# A nanobody against biotin carboxyl carrier protein

How do you grip a protein surface where greasy side chains lie right beside charged ones? Covering leucine, valine and methionine calls for hydrocarbon, yet burying a neighbouring glutamate costs energy unless something replaces its water. That is the problem posed by our target, the biotin carboxyl carrier protein of acetyl-CoA carboxylase from a TACK group archaeon. Every structure and outcome here is computed, and none has been tested at the bench.

The target sequence: MRRTMTPKRHGEGAVTAPMTGKILSVMVKKGDQVKVGQILCVLEAMKMENEIMAPKTGTVQEVYVSEDSSVSEGEALFVVS

The starting nanobody: QVQLVETGGGLVQAGGSLRLSCAASGNTSNVFRLGWYRQAPGKQRELVAAIYKKGSTFYADSVQGRFTISRDNAKNAVYLQMNSLTPEDTAVYFCNARAINLGNPSSPLDYWGQGTQVTVSS

The two are predicted to dock like this:
């Protein structure tokens, strides 16, 4: 059997890390209004900058990361609803 | 809205150093990232180094440990200290500013300088 423990399942509106890395910058805070495609943070992974974008228009309900946070693939970074 | 002017390029021997400067003017309040790109003949423009508003930095693997990006907020300037230069560093170097586009936040704005030539002779 090749089951592994998955990260905590995130709720609707979660924005997750597409890969393991380090947060270089966070552009939003709880309560901000954002549009689909708006940059929420920049993640350094695999020696590249990755702009993490809002998947939908809404309000930032939670921010789980700050500059220099280390994150794992699948880890929730924000909630947007 | 943001104007960028590079200086400091030139001809240098391999192993030498140069310091590039970029003066930013105009409305810089929404700029979240300043950086340096380079383009060698026949190659695509590539990111060399970036510095974020709170000071975090990013470097291309090819320059890590040799180049240092820094900023001077009082002068609205960004710098690239380039040490241990090799002929492979020969390129036009461009200053870049990336800004939040308040009118269309899904499409961030990029501003570019005109470029400054760096030539490293063997």
């Amino acid at each position: 059997m090749r089951r592994t423990m998955t990260p905590k399942r995130h709720g609707e509106g979660a924005v997750t890390a597409p890969m393991t890395g380090k947060i270089l910058s966070v552009m939003v805070k709880k309560g901000d209004q954002v549009k689909v495609g708006q940059i929420l943070c920049v993640l350094e992974a695999m020696k590249m900058e990755n702009e993490i974008m809002a998947p939908k228009t809404g309000t930032v309900q939670e921010v789980y990361v700050s500059e220099d946070s280390s994150v794992s693939e699948g880890e929730a970074l924000f909630v947007v609803s | 809205q943001v104007q960028l002017v590079e200086t400091g390029g030139g001809l240098v021997q391999a192993g030498g150093s140069l310091r590039l400067s970029c003066a930013a003017s105009g409305n810089t309040s929404n700029v979240f990232r300043l950086g340096w790109y380079r383009q060698a003949p026949g190659k695509q423009r590539e990111l060399v180094a970036a510095i974020y508003k709170k000071g975090s930095t990013f470097y291309a693997d090819s320059v890590q440990g040799r180049f240092t990006i820094s900023r001077d907020n009082a002068k609205n300037a960004v710098y690239l200290q380039m040490n241990s230069l090799t002929p492979e560093d020969t390129a036009v170097y461009f200053c870049n500013a990336r800004a939040i586009n308040l009118g269309n936040p899904s499409s961030p704005l990029d501003y570019w300088g005109q470029g400054t030539q760096v030539t490293v002779s063997s």

Numbering runs sequentially along each chain, without an antibody scheme. At the outset, the binder's CDR1 places Phe32 on target Met27 and pairs Arg33 with target Glu49. CDR2 covers the target's Leu24 and its stretch from Glu44 to Glu49, while CDR3 lies near target Ile39. In each round, a script mutates the best design so far, which we call the parent.

## Round 1: R98N

We begin with R98N in CDR3, and predicted binding is reduced. Arg98 forms a salt bridge with target Glu51; with asparagine, the binder finds no reliable placement. A shorter, neutral side chain probably cannot replace that pairing in this parent.

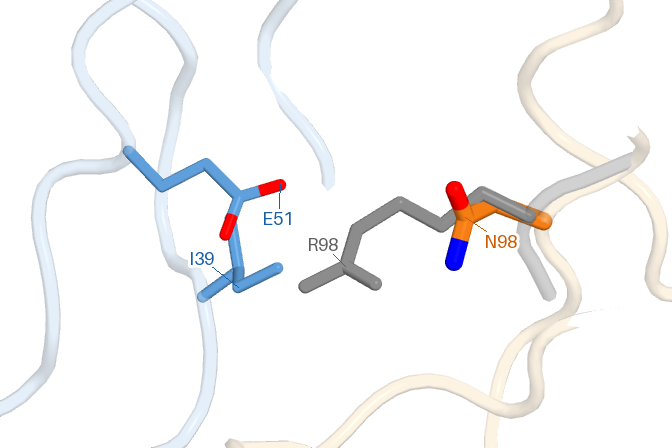
R98N overlaid on the parent's pose near target Ile39 and Glu51, with the old side chain gray, the new one orange and target residues blue. In every panel, a dashed line is a polar contact in that particular model; the discussion ignores those that don't recur across predictions.

## Round 2: F58W

F58W, in CDR2, gives a predicted loss. Phe58 rests against the target's Glu44, Lys47, Met48 and Glu49, but the tryptophan variant has no convincing pose. The larger ring system may simply need more room than this spot offers.

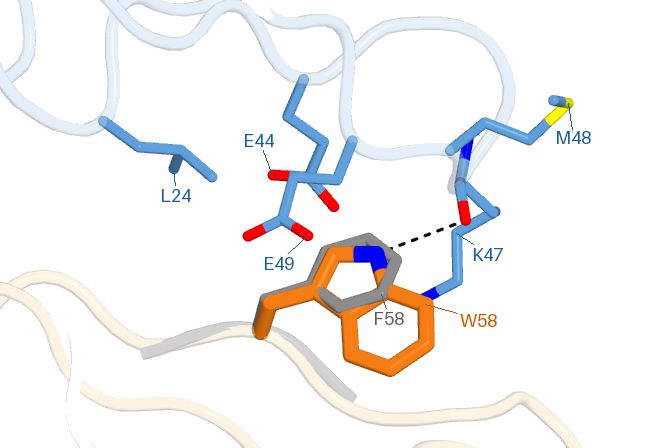
F58W with target Leu24, Glu44, Lys47, Met48 and Glu49.

## Round 3: A50V and Y52R

With A50V and Y52R together in CDR2, predicted binding is weaker. Ala50 only grazes target Glu49, whereas Tyr52 hydrogen-bonds to it and covers target Leu24, Ser25 and Val42. The variant's docking is uncertain. We might suspect the missing tyrosine, but this round cannot separate the mutations.

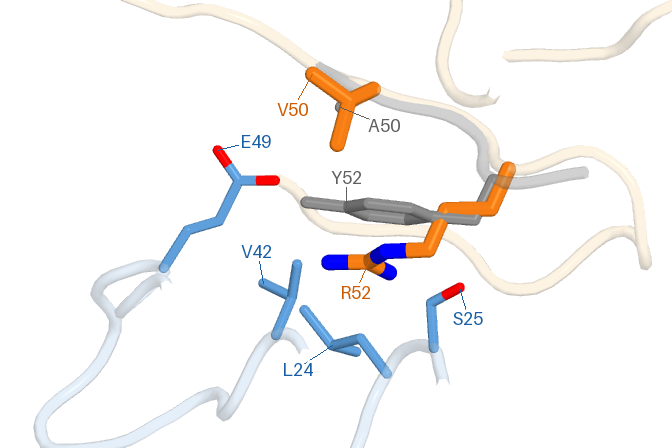
A50V and Y52R overlaid on the parent's pose, with target Leu24, Ser25, Val42 and Glu49.

## Round 4: N30D and P108F

N30D and P108F bring a predicted gain. Position 30, in CDR1, has no lasting contact either way. In CDR3, Pro108 touches only target Ile39, while Phe108 reaches Met27, Val42 and Glu51 as well. A broad ring plausibly suits this largely hydrophobic patch, although the mutations arrive as a pair.

The surroundings shift too. Binder Lys54 and Gly55 gain backbone hydrogen bonds to target Glu67, and binder Pro105 bonds backbone to backbone with target Ile39. Meanwhile, Tyr52 leaves target Val42, Ser56 stops packing on target Leu24, and Arg98 loses its salt bridge, which is evidently dispensable here. This variant becomes the parent.

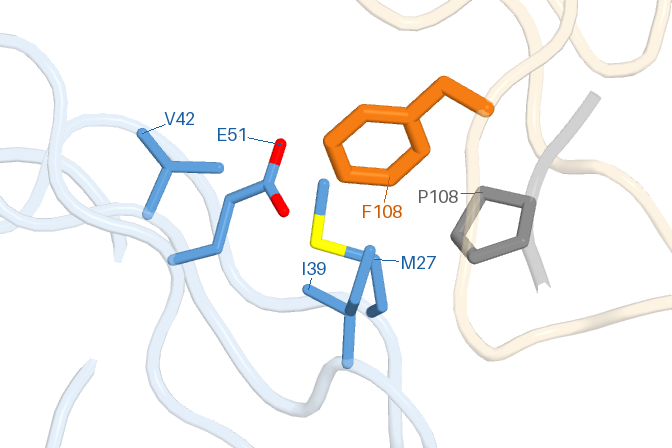
P108F with target Met27, Ile39, Val42 and Glu51.

## Round 5: Y52R

Now Y52R comes alone, and predicted binding is much weaker. Tyr52 lies on target Leu24 and Ser25 and hydrogen-bonds to Glu49; with arginine, the complex cannot be modelled with confidence. Arginine could in principle pair with the glutamate, so the result suggests that the rigid ring matters too.

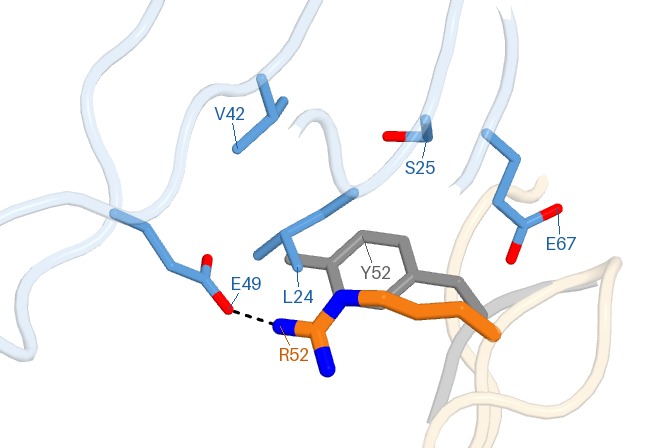
Y52R with target Leu24, Ser25, Val42, Glu49 and Glu67.

## Round 6: A99S and S107R

Predicted binding is improved by A99S and S107R, both in CDR3. Position 99 makes no sustained contact before or after, and Arg107 merely brushes target Ile39, as the serine does. The contacts do not explain this gain. We carry both mutations forward.

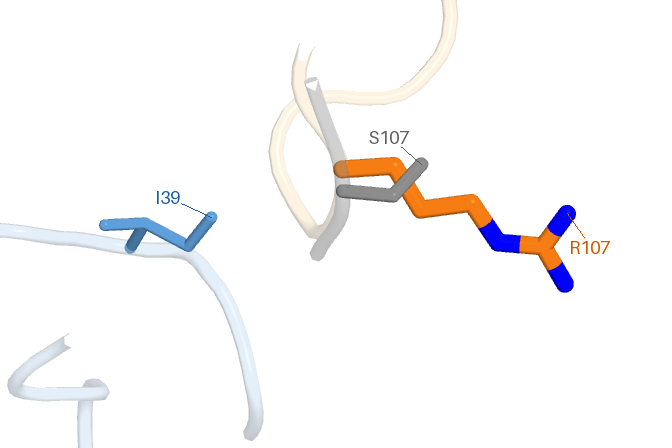
S107R beside target Ile39.

## Round 7: S99A and F108P

Reverting two positions, with S99A and F108P, produces a predicted loss. Position 99 remains away from the target, while the proline keeps target Ile39 but gives up Met27, Val42 and Glu51. Binder Pro105 also loses its backbone bond to Ile39.

In exchange, Arg98 regains target Glu51, Tyr52 regains target Val42, and Ser56 hydrogen-bonds to the backbone of target Leu24. These apparently fail to make up for the ring, though S99A may contribute. The parent stays.

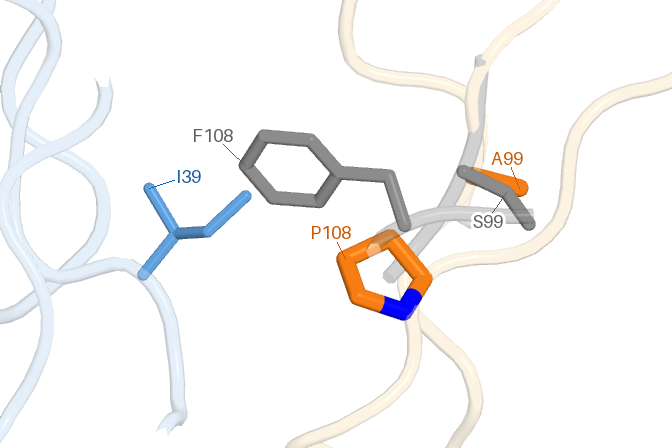
F108P and S99A near target Ile39, with the old binder overlaid on the new pose.

## Round 8: K53H and S106H

A pair of histidines, K53H and S106H, leaves predicted binding weaker. In CDR2, either residue at position 53 scarcely reaches target Glu67. In CDR3, Ser106 hydrogen-bonds to the backbone of target Gly37, where histidine only packs. That lost bond is a plausible cause, but so is removing a positive charge near an acidic loop.

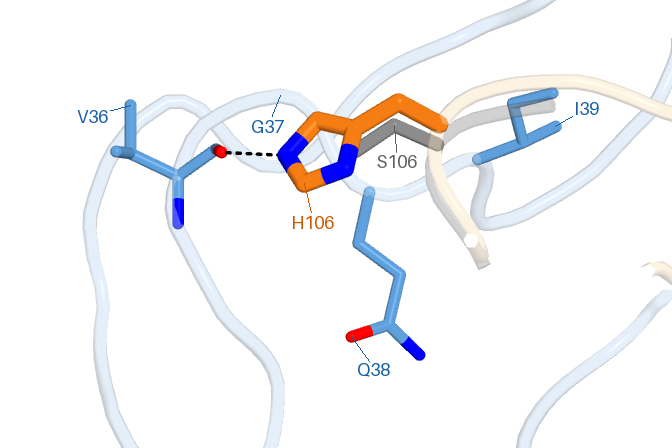
S106H with target Val36, Gly37, Gln38 and Ile39.

## Round 9: F32G and F58P

F32G with F58P causes a large predicted loss. The parent's Phe32 covers target Met27, and its Phe58 lies along target Glu44 and Lys47 through Glu49. No dependable pose remains. Glycine removes a packing surface and proline can distort a strand, so either could be responsible.

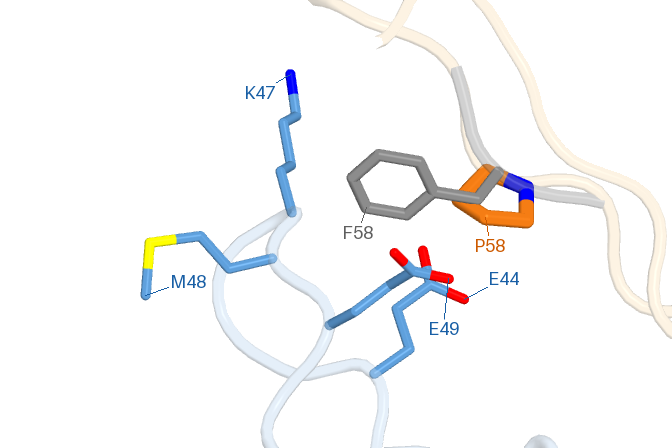
F58P overlaid on the parent's pose, with target Glu44, Lys47, Met48 and Glu49.

## Round 10: S56W and F58E

Predicted binding is sharply reduced by S56W and F58E in CDR2, and the binder's position becomes unclear. In this parent, Ser56 hydrogen-bonds to target Asp68. Tryptophan swaps that small hydroxyl for bulk, while Glu58 would put negative charge where phenylalanine meets target Glu44 and Glu49. Crowding and repulsion are both reasonable guesses.

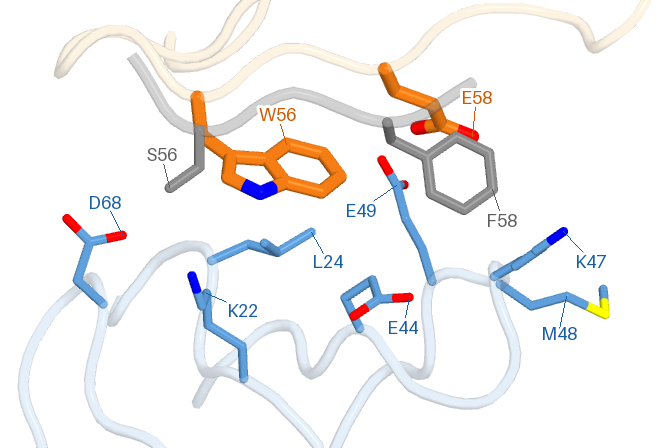
S56W and F58E with target Lys22, Leu24, Glu44, Lys47, Met48, Glu49 and Asp68.

## Round 11: Y52Q

Y52Q makes predicted binding far weaker, with no well-defined complex. Glutamine can donate a hydrogen bond, as Tyr52 does to target Glu49, but it probably cannot match the ring's coverage of target Leu24 and Ser25.

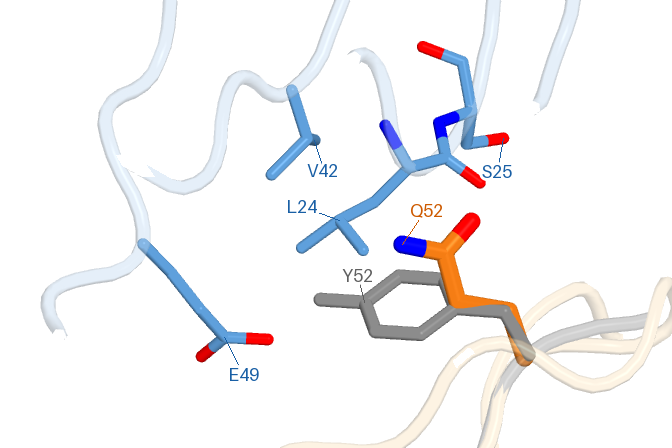
Y52Q overlaid on the parent's pose, with target Leu24, Ser25, Val42 and Glu49.

## Round 12: Y52S and F108P

From Y52S and F108P comes a heavy predicted loss. The binder gives up one ring on target Leu24 and Ser25 and another on the patch around target Ile39, and no longer docks reliably. Since Pro108 still permits a pose in round 7, the serine is the likelier cause of that failure: its hydroxyl may fall short of target Glu49.

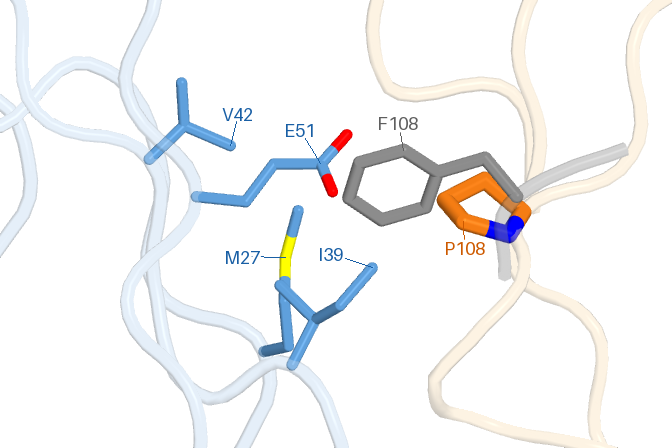
F108P overlaid on the parent's pose, with target Met27, Ile39, Val42 and Glu51.

## Round 13: F32Y and S106D

With F32Y and S106D, predicted binding is greatly reduced and the pose is unresolved. Tyrosine adds a hydroxyl to the ring that sits on target Met27. Aspartate replaces the serine bonded to the backbone of target Gly37, and a carboxylate cannot donate a hydrogen bond. We cannot tell which matters more.

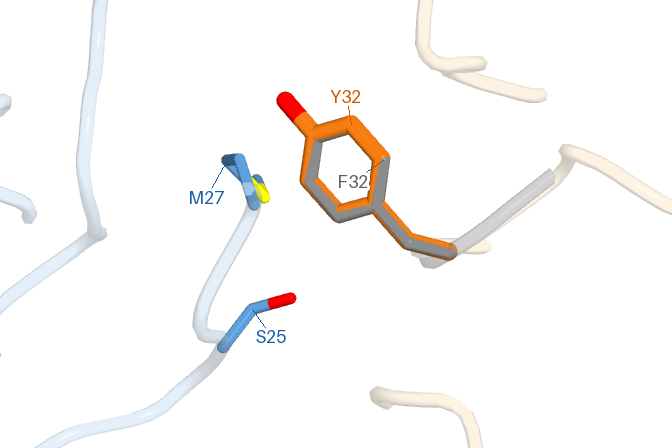
F32Y overlaid on the parent's pose, with target Ser25 and Met27.

## Round 14: P105A and F108L

P105A and F108L, both in CDR3, yield a large predicted loss and no trustworthy placement. Pro105 packs against target Gln38 and shares a backbone bond with Ile39; alanine might loosen that arrangement. Leucine, meanwhile, replaces the ring spanning target Met27, Ile39, Val42 and Glu51.

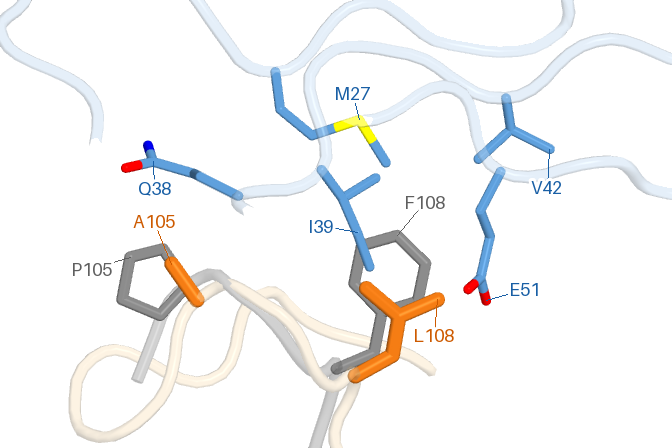
P105A and F108L with target Met27, Gln38, Ile39, Val42 and Glu51.

## Round 15: F108L

F108L alone also leaves predicted binding much weaker, again without a settled pose. So this mutation could account for the previous result by itself. Hydrophobicity seems insufficient on the patch around target Ile39, where the flat ring may fit best. Size cannot be everything, since the smaller proline supports a pose, perhaps by stiffening the loop.

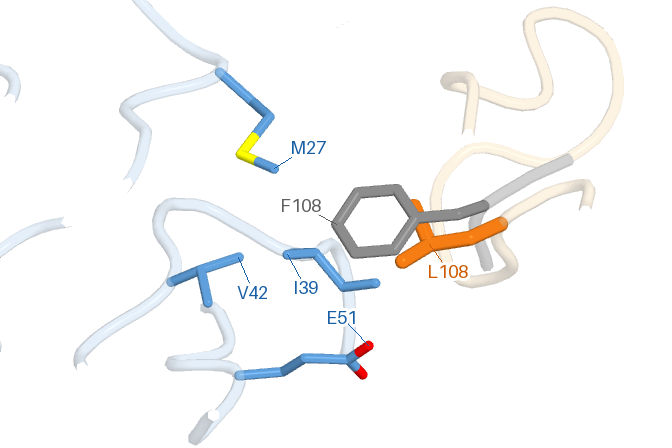
F108L with target Met27, Ile39, Val42 and Glu51.

## Round 16: F58I

F58I delivers a large predicted gain. Isoleucine keeps the phenylalanine's contacts with target Glu44 and Glu49, releases Lys47 and Met48, and picks up Leu24. Nearby, binder Tyr52 now packs against target Glu49, and Ser56 adds a hydrogen bond to target Lys22.

A compact, branched side chain seems to let CDR2 seat itself better, which fits the loss with bulky tryptophan. Notice that trading a ring for an aliphatic group goes opposite ways at positions 58 and 108. This is our new parent.

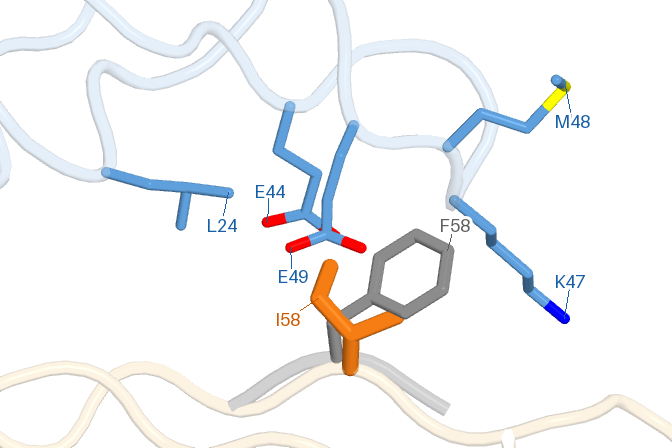
F58I with target Leu24, Glu44, Lys47, Met48 and Glu49.

## Round 17: Y52V

Under Y52V, predicted binding is severely reduced, and no clear binding mode emerges. Tyr52 now contacts target Leu24, Ser25 and Glu49 while keeping its hydrogen bond to the glutamate. Valine offers neither the reach nor the hydroxyl. Every replacement tried here lacks a ring with a polar tip, so that combination is probably what counts.

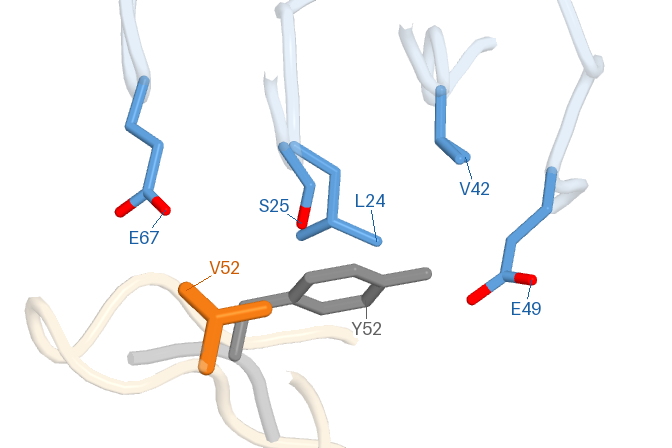
Y52V with target Leu24, Ser25, Val42, Glu49 and Glu67.

## Round 18: R33W and P105W

R33W and P105W bring a steep predicted loss, with the docking left in doubt. Tryptophan cannot reproduce Arg33's salt bridge to target Glu49. At position 105, it may crowd target Gln38 or disturb the backbone bond to Ile39. Neither effect is isolated.

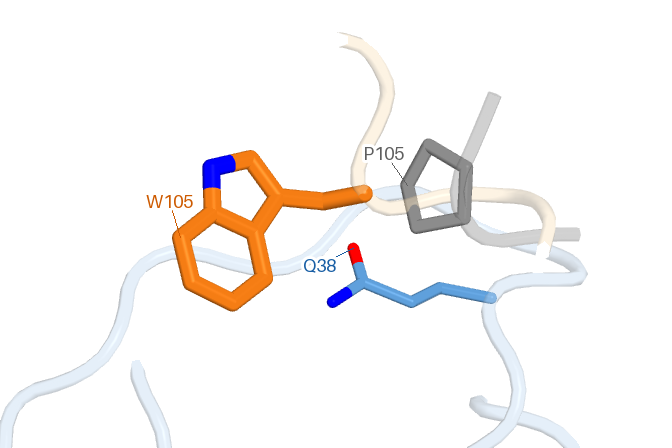
P105W overlaid on the parent's pose, beside target Gln38.

## Round 19: S56F

For S56F, predicted binding is weaker. Ser56 hydrogen-bonds to target Lys22 and Asp68, whereas phenylalanine packs on target Leu24 and Glu44, the very contacts that binder Ile58 now loses. Binder Phe32 gains target Ser25. The new ring appears to sacrifice hydrogen bonds for surface that its neighbour already covers, and we keep the parent.

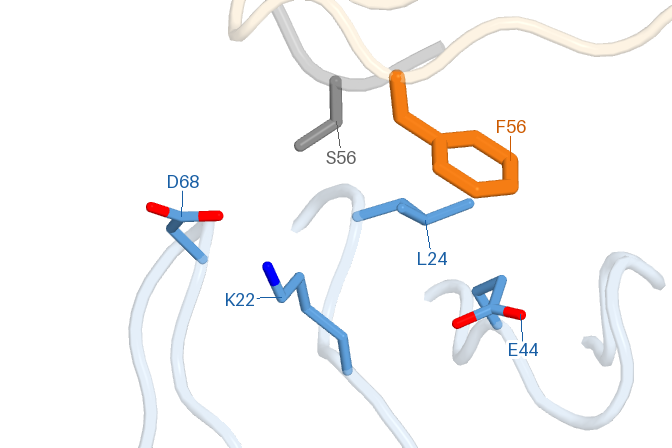
S56F with target Lys22, Leu24, Glu44 and Asp68.

## What this target wants

The best design is the one from round 16, carrying N30D, F58I, A99S, S107R and P108F. Its modelled interface is confident, and predicted binding is far stronger than at the start.

Its sequence: QVQLVETGGGLVQAGGSLRLSCAASGNTSDVFRLGWYRQAPGKQRELVAAIYKKGSTIYADSVQGRFTISRDNAKNAVYLQMNSLTPEDTAVYFCNARSINLGNPSRFLDYWGQGTQVTVSS

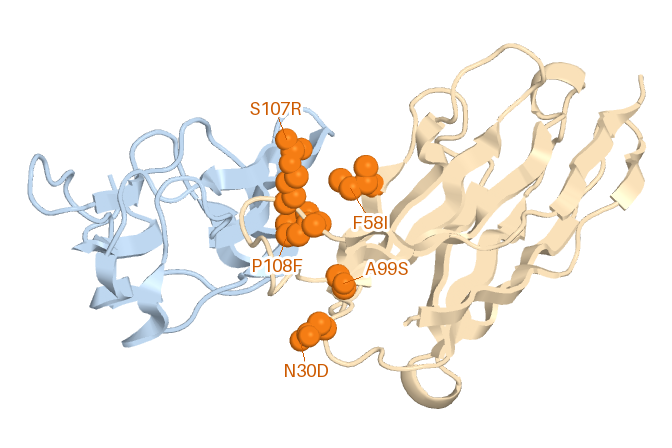
The final complex, with the target pale blue, the binder pale orange and side chains that differ from the start as orange spheres.

The predictions favor a different shape for each part of the site, with the clearest evidence at binder positions 52, 58 and 108. They favor tyrosine at 52, covering target Leu24 and Ser25 while bonding to Glu49; compact isoleucine at 58, against target Leu24, Glu44 and Glu49; and phenylalanine at 108, across target Met27, Ile39, Val42 and Glu51. A small hydroxyl suits position 56, between target Lys22 and Asp68.

Other binder residues look worth keeping, though they change only in pairs: Phe32 on target Met27, Arg33 opposite target Glu49, and Pro105 and Ser106 along the backbone of the target's Gly37–Ile39 loop. Binder Lys54, against target Glu67 and Asp68, and Asp61, paired with target Lys47, remain untested.

The predictions disfavor removing the rings at 52 and 108, adding bulk at 56 or 58, and, more tentatively, placing an acid at 58 among the target's glutamates.